Student: Which surface does this antibody Fv cover on its target, a dinitrogenase iron-molybdenum cofactor biosynthesis domain-containing protein from Actinomycetota?

Target sequence: MIIATPIDPEGRSAHSWGKAQWIGVADVRDGSVADWTVHEVRWDESHDAGTHGSHHARVVRFLKEQQIEAVVVDHVGDGMARTLHTMGIPTLQSSPGYAQASVLAALRGHHL

Starting antibody: VH: EVQLQQSGADLVKPGASVKLSCTASGFTFTNRSIHWVKQRPEQGLEWIGRIILKDGDTKYDPKFQGKATITTDTSSNTAYLQLSSLTSEDTAVYYCASKAPGGPGGLGYWGQGTSVTVSS VL: DIQMTQSPASLSASVGETVTITCRASGNIVMQLAWYQQKQGKSPQLLVYSASNLADGVPSRFSGSGSGTQYSLKINSLQPEDFGSYYCQHFANYPRTFGGGTKLEIK

Predicted structure:
């Protein structure tokens, strides 16, 4: 399962999805992170500087290119929450700490 | 506990190929990727690539494209490194390694290394 | 591709001294860095993950620090068993490049 989560400069879970500077992408298999990459997306800049349409398009392009199946977040704005819902990408609650551990904890807490 | 057992040393001729093995054992399945690392004495450690054992997904350093081929046999928890068109530059110790469980990165488990010597 | 520049390439020090080894990344690696120790004739061993976290069983005289593109490994009060080679590796993206290494020798 390919999971995206916002991360801060110290590799910990970041608060905001829509203003993230970096996104971690985890390939989670059998309860463990089999693969991990970090992407500098600078959505904090595109959120504040561009149009809403260009910011959303940038986020959607990332989700499609990375084949994201779920996101682990603390906060997501209403517009982006609708976009994720329309794309069929569930959002799971993050926890404080290292981003990979937060992803695993969110998946364990999810009722399927 | 995870252990990585590598195949024995090889002495090979230039232009030949060699296939090294790395067998993972233990009760932990939290991360089933195997990384391959080359070490020549003067050049330190070089990352070759990695394979995810379950589906054979690979990533390579571009420097090893065409030189190295990483494969897997999922039924035996074994990863292979094939080196082709061998030259003296391929004389090295080759390690397999795996990520520590639950960690955000870093190779916590290492095989004992396999020495490959390419001589005319 | 992100290149790791490690310095110094070699270092001589006495038991009890404090040494610092540095790695510079050609791009931001967001704390996605490991440090390894390799003793002569042995496999590498993980010392530090995520730039600053000690692996299990590593003595507290080792510490990692840094952010962005600049990272350091500090060894306080060197012991005889600390002599060997040290390597950094990033894991922010592919390839997972190593630094060139630092050989730490007894003076």
């Amino acid at each position: 399962m390919i999971i995206a989560t916002p991360i801060d400069p110290e590799g910990r879970s970041a608060h905001s999805w829509g203003k993230a500077q970096w996104i971690g992408v985890a390939d989670v298999r059998d309860g463990s992170v089999a693969d991990w990459t970090v992407h500098e997306v600078r959505w904090d800049e595109s959120h504040d500087a561009g149009t809403h349409g260009s910011h959303h398009a940038r986020v959607v392009r990332f989700l499609k290119e990375q084949q994201i199946e779920a996101v682990v977040v603390d906060h997501v704005g209403d517009g982006m929450a609708r976009t994720l819902h329309t794309m069929g990408i569930p959002t799971l609650q993050s926890s404080p700490g290292y981003a990979q551990a937060s992803v695993l904890a969110a998946l364990r807490g999810h009722h399927l | 506990e995870v252990q990585l057992q590598q195949s024995g040393a090889d002495l090979v001729k230039p232009g030949a190929s060699v296939k090294l093995s790395c067998t993972a054992s233990g009760f932990t399945f939290t991360n089933r990727s195997i990384h391959w690392v080359k070490q020549r004495p003067e050049q330190g450690l070089e990352w070759i690539g990695r394979i995810i054992l379950k589906d054979g997904d690979t990533k390579y350093d571009p420097k090893f494209q065409g030189k190295a081929t990483i494969t897997t046999d999922t039924s035996s928890n074994t990863a292979y490194l094939q080196l082709s068109s061998l030259t003296s530059e391929d004389t090295a110790v080759y390690y397999c390694a795996s990520k520590a469980p639950g960690g955000p990165g870093g190779l916590g488990y290492w095989g004992q290394g396999t020495s490959v010597t390419v001589s005319s | 591709d992100i290149q790791m520049t490690q310095s110094p390439a070699s270092l001589s020090a006495s038991v009890g001294e404090t040494v610092t080894i540095t790695c510079r990344a050609s791009g931001n690696i967001v704390m996605q860095l490991a440090w390894y120790q390799q003793k002569q004739g042995k496999s590498p061993q993980l010392l530090v993950y995520s730039a600053s976290n000690l692996a299990d069983g590593v003595p507290s005289r080792f510490s990692g620090s840094g952010s962005g593109t600049q990272y350091s490994l500090k060894i306080n009060s060197l012991q005889p068993e600390d002599f060997g080679s040290y390597y950094c590796q990033h894991f922010a993206n592919y390839p997972r490049t190593f630094g060139g290494g630092t050989k730490l020798e007894i003076k």

Tutor: It covers the target's strand running through Val33, Asp35, Trp36 and Val38, the loop bearing Pro9 and Glu10, and nearby Trp22, Arg29, Tyr98 and Gln100. HC and LC mark the antibody's heavy and light chains, each numbered sequentially; residues without either label belong to the target. All structures and binding effects here are computed, and none is measured.

Student: Taking the starting antibody as the baseline, what does LC Val30Ile do?

Tutor: It is predicted to be strongly deleterious. The valine, in CDR-L1, rests against Pro9, Trp22 and Val38, whereas isoleucine leaves the complex without a reliable model. Since it adds just one carbon, this hydrophobic patch may have little spare room.

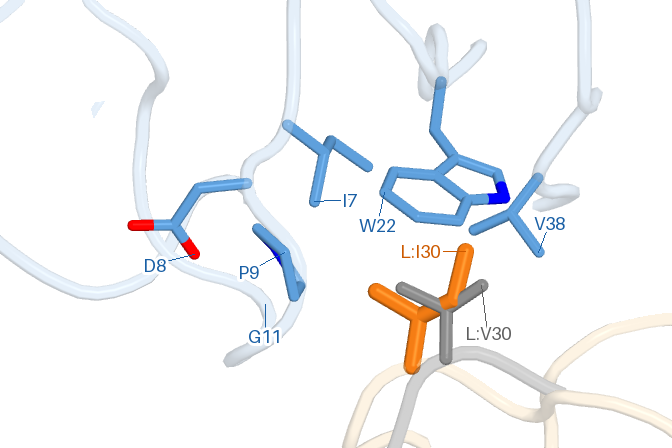
LC Val30Ile near Pro9, Trp22 and Val38, with the old side chain gray, the new one orange and target residues blue. The close-ups each come from a single predicted structure, whose polar contacts are dashed; some don't hold up in repeat predictions, and the text doesn't count them.

Student: What about LC Met31Asn with LC Ala92Leu?

Tutor: Computed binding goes up, making this the baseline. LC Asn31 lies against Glu10, as methionine did. In CDR-L3, LC Leu92 keeps alanine's backbone hydrogen bond to Val38 and adds side-chain packing there, while LC Val30 loses its hold on Val38. A polar residue beside glutamate and a larger hydrophobe beside valine both make sense, but their contributions can't be separated.

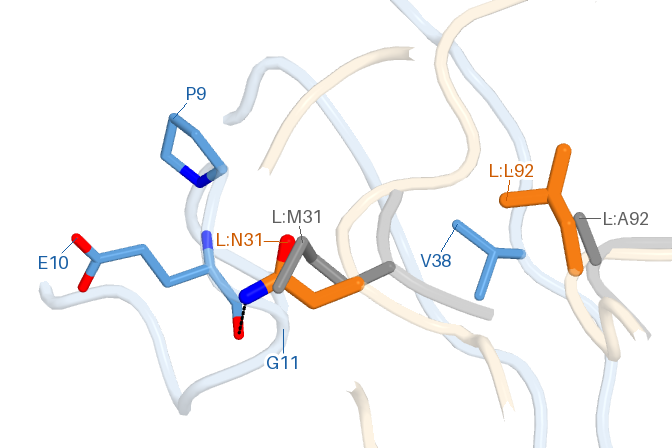
LC Met31Asn and LC Ala92Leu with Pro9, Glu10 and Val38.

Student: And HC Ile52Trp together with LC Val30Met?

Tutor: That variant is predicted to bind far worse. HC Ile52 only grazes Asp27, Arg29 and Asp35, while LC Val30 sits against Pro9 and Trp22. Both replacements are larger and might crowd the interface, though no dependable arrangement emerges to show it.

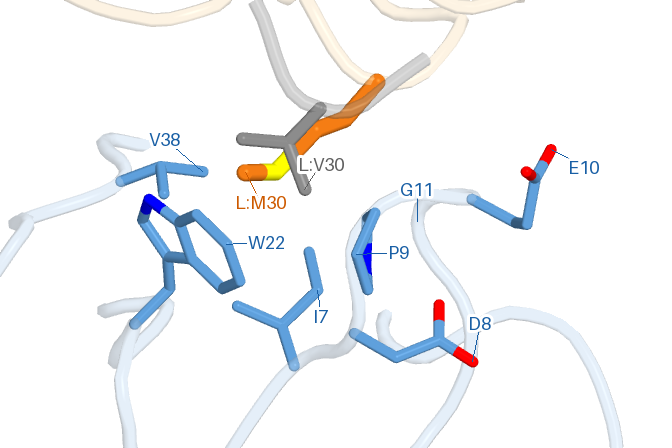
LC Val30Met beside Pro9, Trp22 and Val38.

Student: How does HC Arg50Asn with HC Gly103Tyr fare?

Tutor: It is expected to reduce affinity sharply. HC Arg50 forms a salt bridge with Asp35, which neutral asparagine cannot do. HC Gly103 brushes Gln100, and tyrosine there could strain CDR-H3. The variant's placement is uncertain, so either mutation could be responsible.

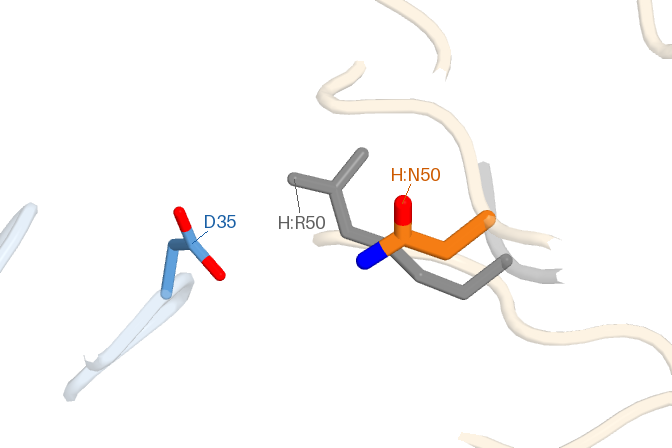
HC Arg50Asn next to Asp35.

Student: Suppose we combine HC Arg50Gln and HC Asp55Tyr?

Tutor: Computed binding drops steeply. These CDR-H2 residues make salt bridges, HC Arg50 to Asp35 and HC Asp55 to Arg29. Removing both charges plausibly costs that complementarity, although the new contacts can't be modelled reliably.

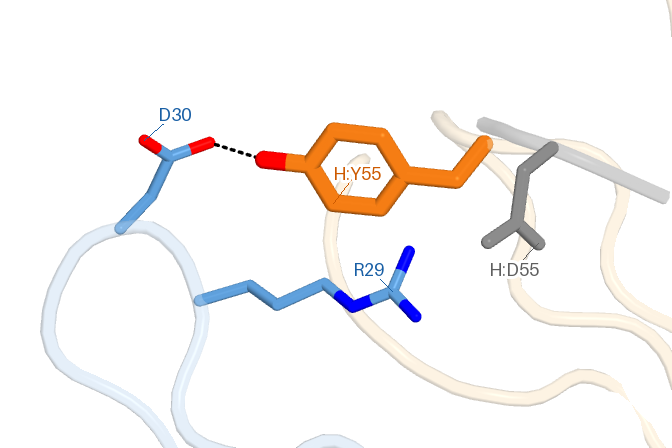
HC Asp55Tyr near Arg29 and Asp30.

Student: What happens with LC Phe91Tyr?

Tutor: It is predicted to be beneficial and becomes the baseline. Phenylalanine touches Trp36 lightly; tyrosine does too, and also just reaches Gln100. Its hydroxyl may suit that polar neighbor, but such faint contacts don't really explain the gain.

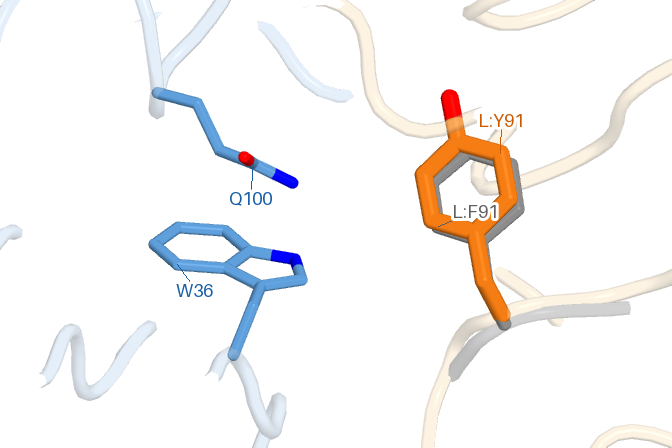
LC Phe91Tyr with Trp36 and Gln100.

Student: How about LC Val30Tyr plus LC Tyr94Arg?

Tutor: The pair is predicted to bind much more weakly, with no trustworthy model of the complex. Tyrosine may be too large for valine's place by Pro9 and Trp22. LC Tyr94 both hydrogen-bonds to Asp35 and lies against it; arginine offers a complementary charge but gives up the ring.

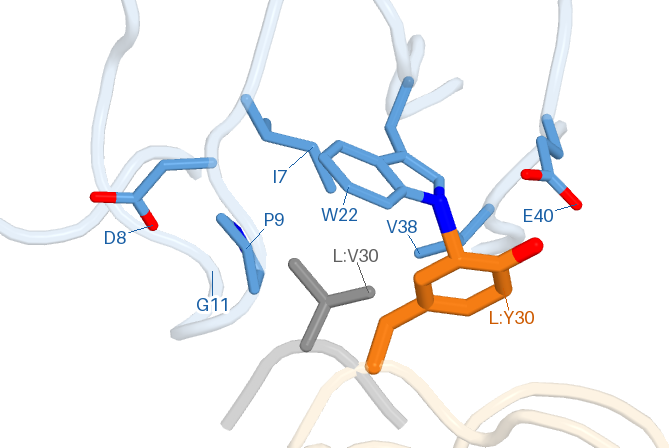
LC Val30Tyr among Ile7, Pro9, Trp22 and Val38.

Student: What comes of HC Arg32Ser and LC Tyr91Arg?

Tutor: They are expected to reduce affinity greatly. HC Arg32 packs against and hydrogen-bonds to the target's Ser32, while the shorter serine keeps no stable contact. LC Arg91 still skims Trp36 but no longer Gln100. HC Asn31 gains contact with Asp30, apparently too little to compensate.

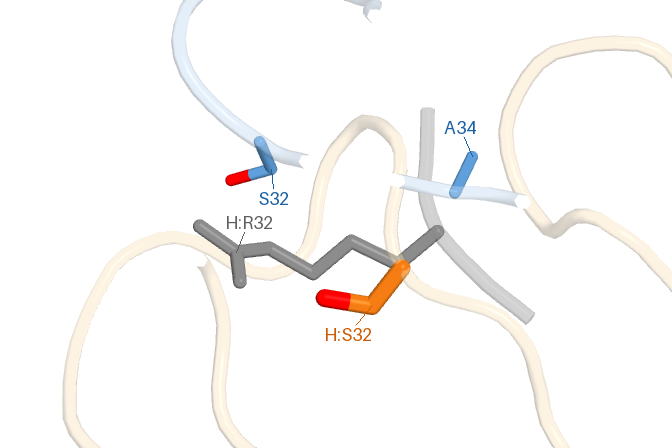
HC Arg32Ser beside the target's Ser32 and Ala34.

Student: And LC Tyr94Asn alone?

Tutor: Computed binding goes down. Tyrosine's hydrogen bond and packing with Asp35 both disappear, and asparagine finds no lasting partner. It can donate hydrogen bonds too, but probably lacks the reach.

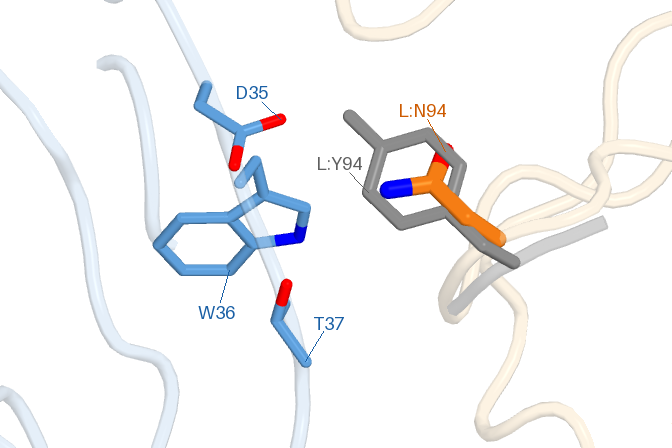
LC Tyr94Asn near Asp35, Trp36 and Thr37.

Student: What do HC Ser33Tyr and HC Pro104Thr do together?

Tutor: This variant is predicted to bind more tightly, so it is the new baseline. In CDR-H1, serine scarcely reaches Ala34, whereas HC Tyr33 hydrogen-bonds to Asp27 and lies across Asp27, Ala34 and Asp35. HC Thr104 grazes Gln100, as proline did, and also Tyr98. HC Lys99 now packs along Val33, Ala34 and Asp35, while the HC Arg50 salt bridge is lost. The tyrosine's broad contact is an appealing explanation, but neither mutation is tested alone.

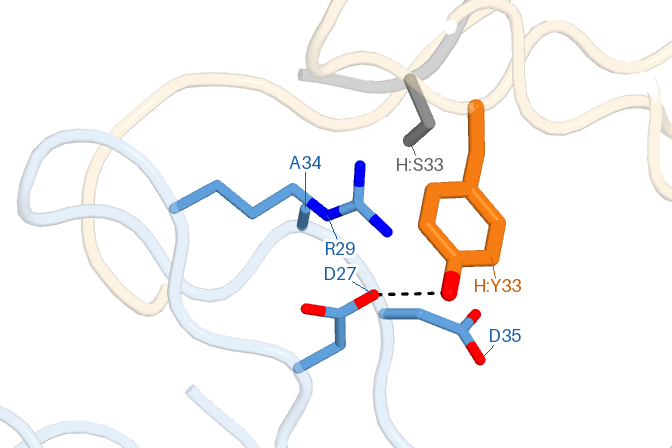
HC Ser33Tyr with Asp27, Arg29, Ala34 and Asp35.

Student: What about HC Tyr33Met with LC Tyr91His?

Tutor: Together they are predicted to be highly deleterious. Methionine cannot reproduce the hydroxyl's bond to Asp27, and histidine offers a smaller, more polar ring where LC Tyr91 now rests on Trp36. With no convincing bound structure, both explanations remain inferences.

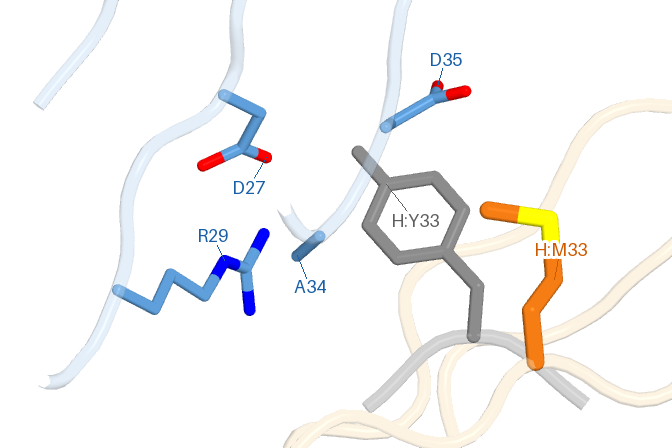
HC Tyr33Met near Asp27, Ala34 and Asp35.

Student: And HC Gly102Arg paired with LC Val30Tyr?

Tutor: Computed binding falls a long way, and the docking is unreliable. The backbone of HC Gly102 hydrogen-bonds to Ser32 and Val33, a close approach that arginine could obstruct. LC Val30, now nestled against Ile7, Pro9 and Trp22, again gives way to a bulky ring, so either could be at fault.

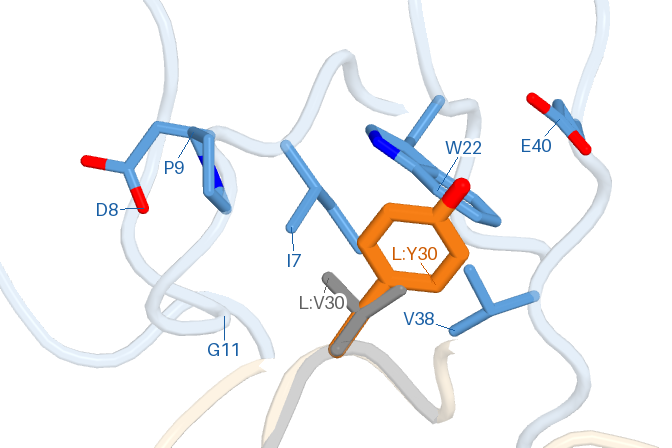
LC Val30Tyr near Ile7, Pro9 and Trp22, with the variant overlaid on the earlier design's pose.

Student: How does LC Tyr94His compare with the baseline?

Tutor: It is predicted to bind far worse. Histidine merely brushes Asp35 and Thr37, losing tyrosine's hydrogen bond and packing with Asp35. HC Tyr33 and HC Lys99 lose some packing too, though the HC Arg50 salt bridge returns. As with asparagine, a shorter side chain seems unable to replace tyrosine.

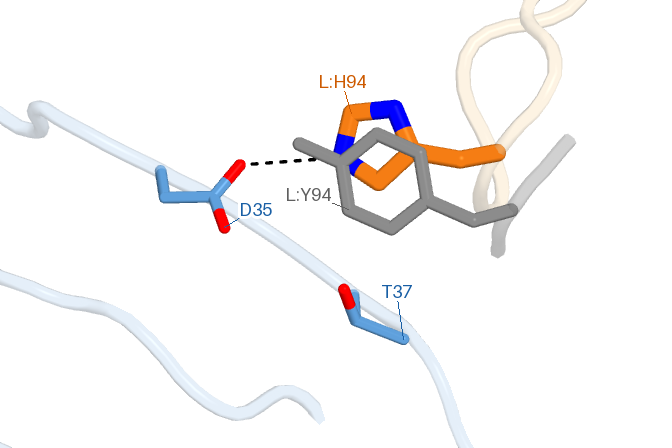
LC Tyr94His beside Asp35 and Thr37.

Student: What follows from LC Asn53Gly and LC Arg96Ser?

Tutor: The combination is expected to reduce affinity. LC Arg96 makes a salt bridge with Asp35 and a hydrogen bond to the Trp36 backbone; serine keeps neither. LC Gly53 gains a backbone hydrogen bond to Tyr98, which asparagine hardly touches, while HC Lys99 loses its bond to Val33. Losing the arginine is a plausible cause, though it isn't isolated.

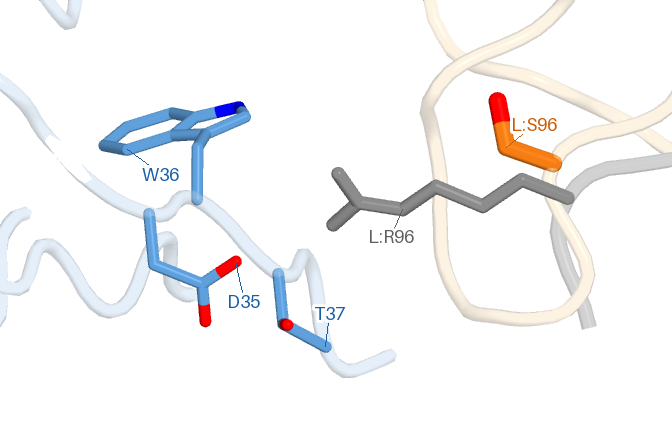
LC Arg96Ser near Asp35, Trp36 and Thr37.

Student: And HC Tyr33Asn with HC Gly103Leu?

Tutor: That pair is predicted to bind much more weakly. Asparagine trades tyrosine's Asp27 bond and broad packing for a hydrogen bond to the Ala34 backbone. Leucine loses glycine's backbone bond to Tyr98, and HC Lys99 no longer packs along the strand. The HC Arg50 salt bridge reappears, but seemingly cannot make up for these losses.

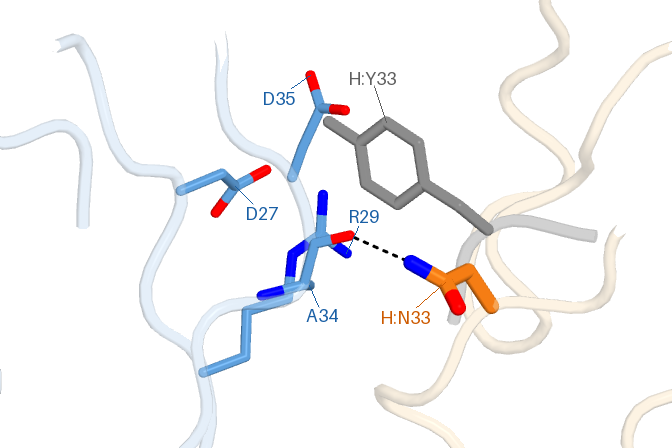
HC Tyr33Asn with Asp27, Ala34 and Asp35.

Student: Which design is best overall?

Tutor: The one carrying HC Ser33Tyr, HC Pro104Thr, LC Met31Asn, LC Phe91Tyr and LC Ala92Leu. It is predicted to bind far better than the starting antibody, with a confidently modelled interface.

Its sequence: VH: EVQLQQSGADLVKPGASVKLSCTASGFTFTNRYIHWVKQRPEQGLEWIGRIILKDGDTKYDPKFQGKATITTDTSSNTAYLQLSSLTSEDTAVYYCASKAPGGTGGLGYWGQGTSVTVSS VL: DIQMTQSPASLSASVGETVTITCRASGNIVNQLAWYQQKQGKSPQLLVYSASNLADGVPSRFSGSGSGTQYSLKINSLQPEDFGSYYCQHYLNYPRTFGGGTKLEIK

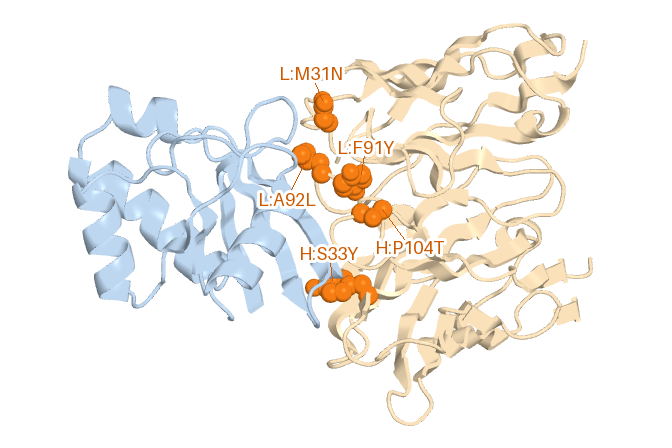
The whole final complex, with the target pale blue, the antibody pale orange and side chains that differ from the start as orange spheres.

Student: So what does this target want from a binder?

Tutor: The predictions favor a binder that follows the strand from Ser32 to Val38, pairing with its backbone and covering its side chains. Around the acidic Asp27 and Asp35, they favor tyrosines at HC 33 and LC 94, offering both a hydroxyl and a packing surface, supported by positively charged LC Arg96 and HC Lys99. The HC Arg50 salt bridge appears dispensable in that setting.

They also favor tyrosine at LC 91 by Trp36, leucine at LC 92 by Val38, and compact valine at LC 30 against Ile7, Pro9 and Trp22. LC Gln32 supplies a hydrogen bond to Trp36, while glycines in CDR-H3 let the backbone reach Ser32, Val33 and Tyr98.

The clearest things to avoid, judging by single mutations, are enlarging LC Val30, even to isoleucine, and shortening LC Tyr94. Paired mutations argue more tentatively against replacing HC Tyr33, removing the charge of LC Arg96, or putting bulky side chains at HC 102 and HC 103.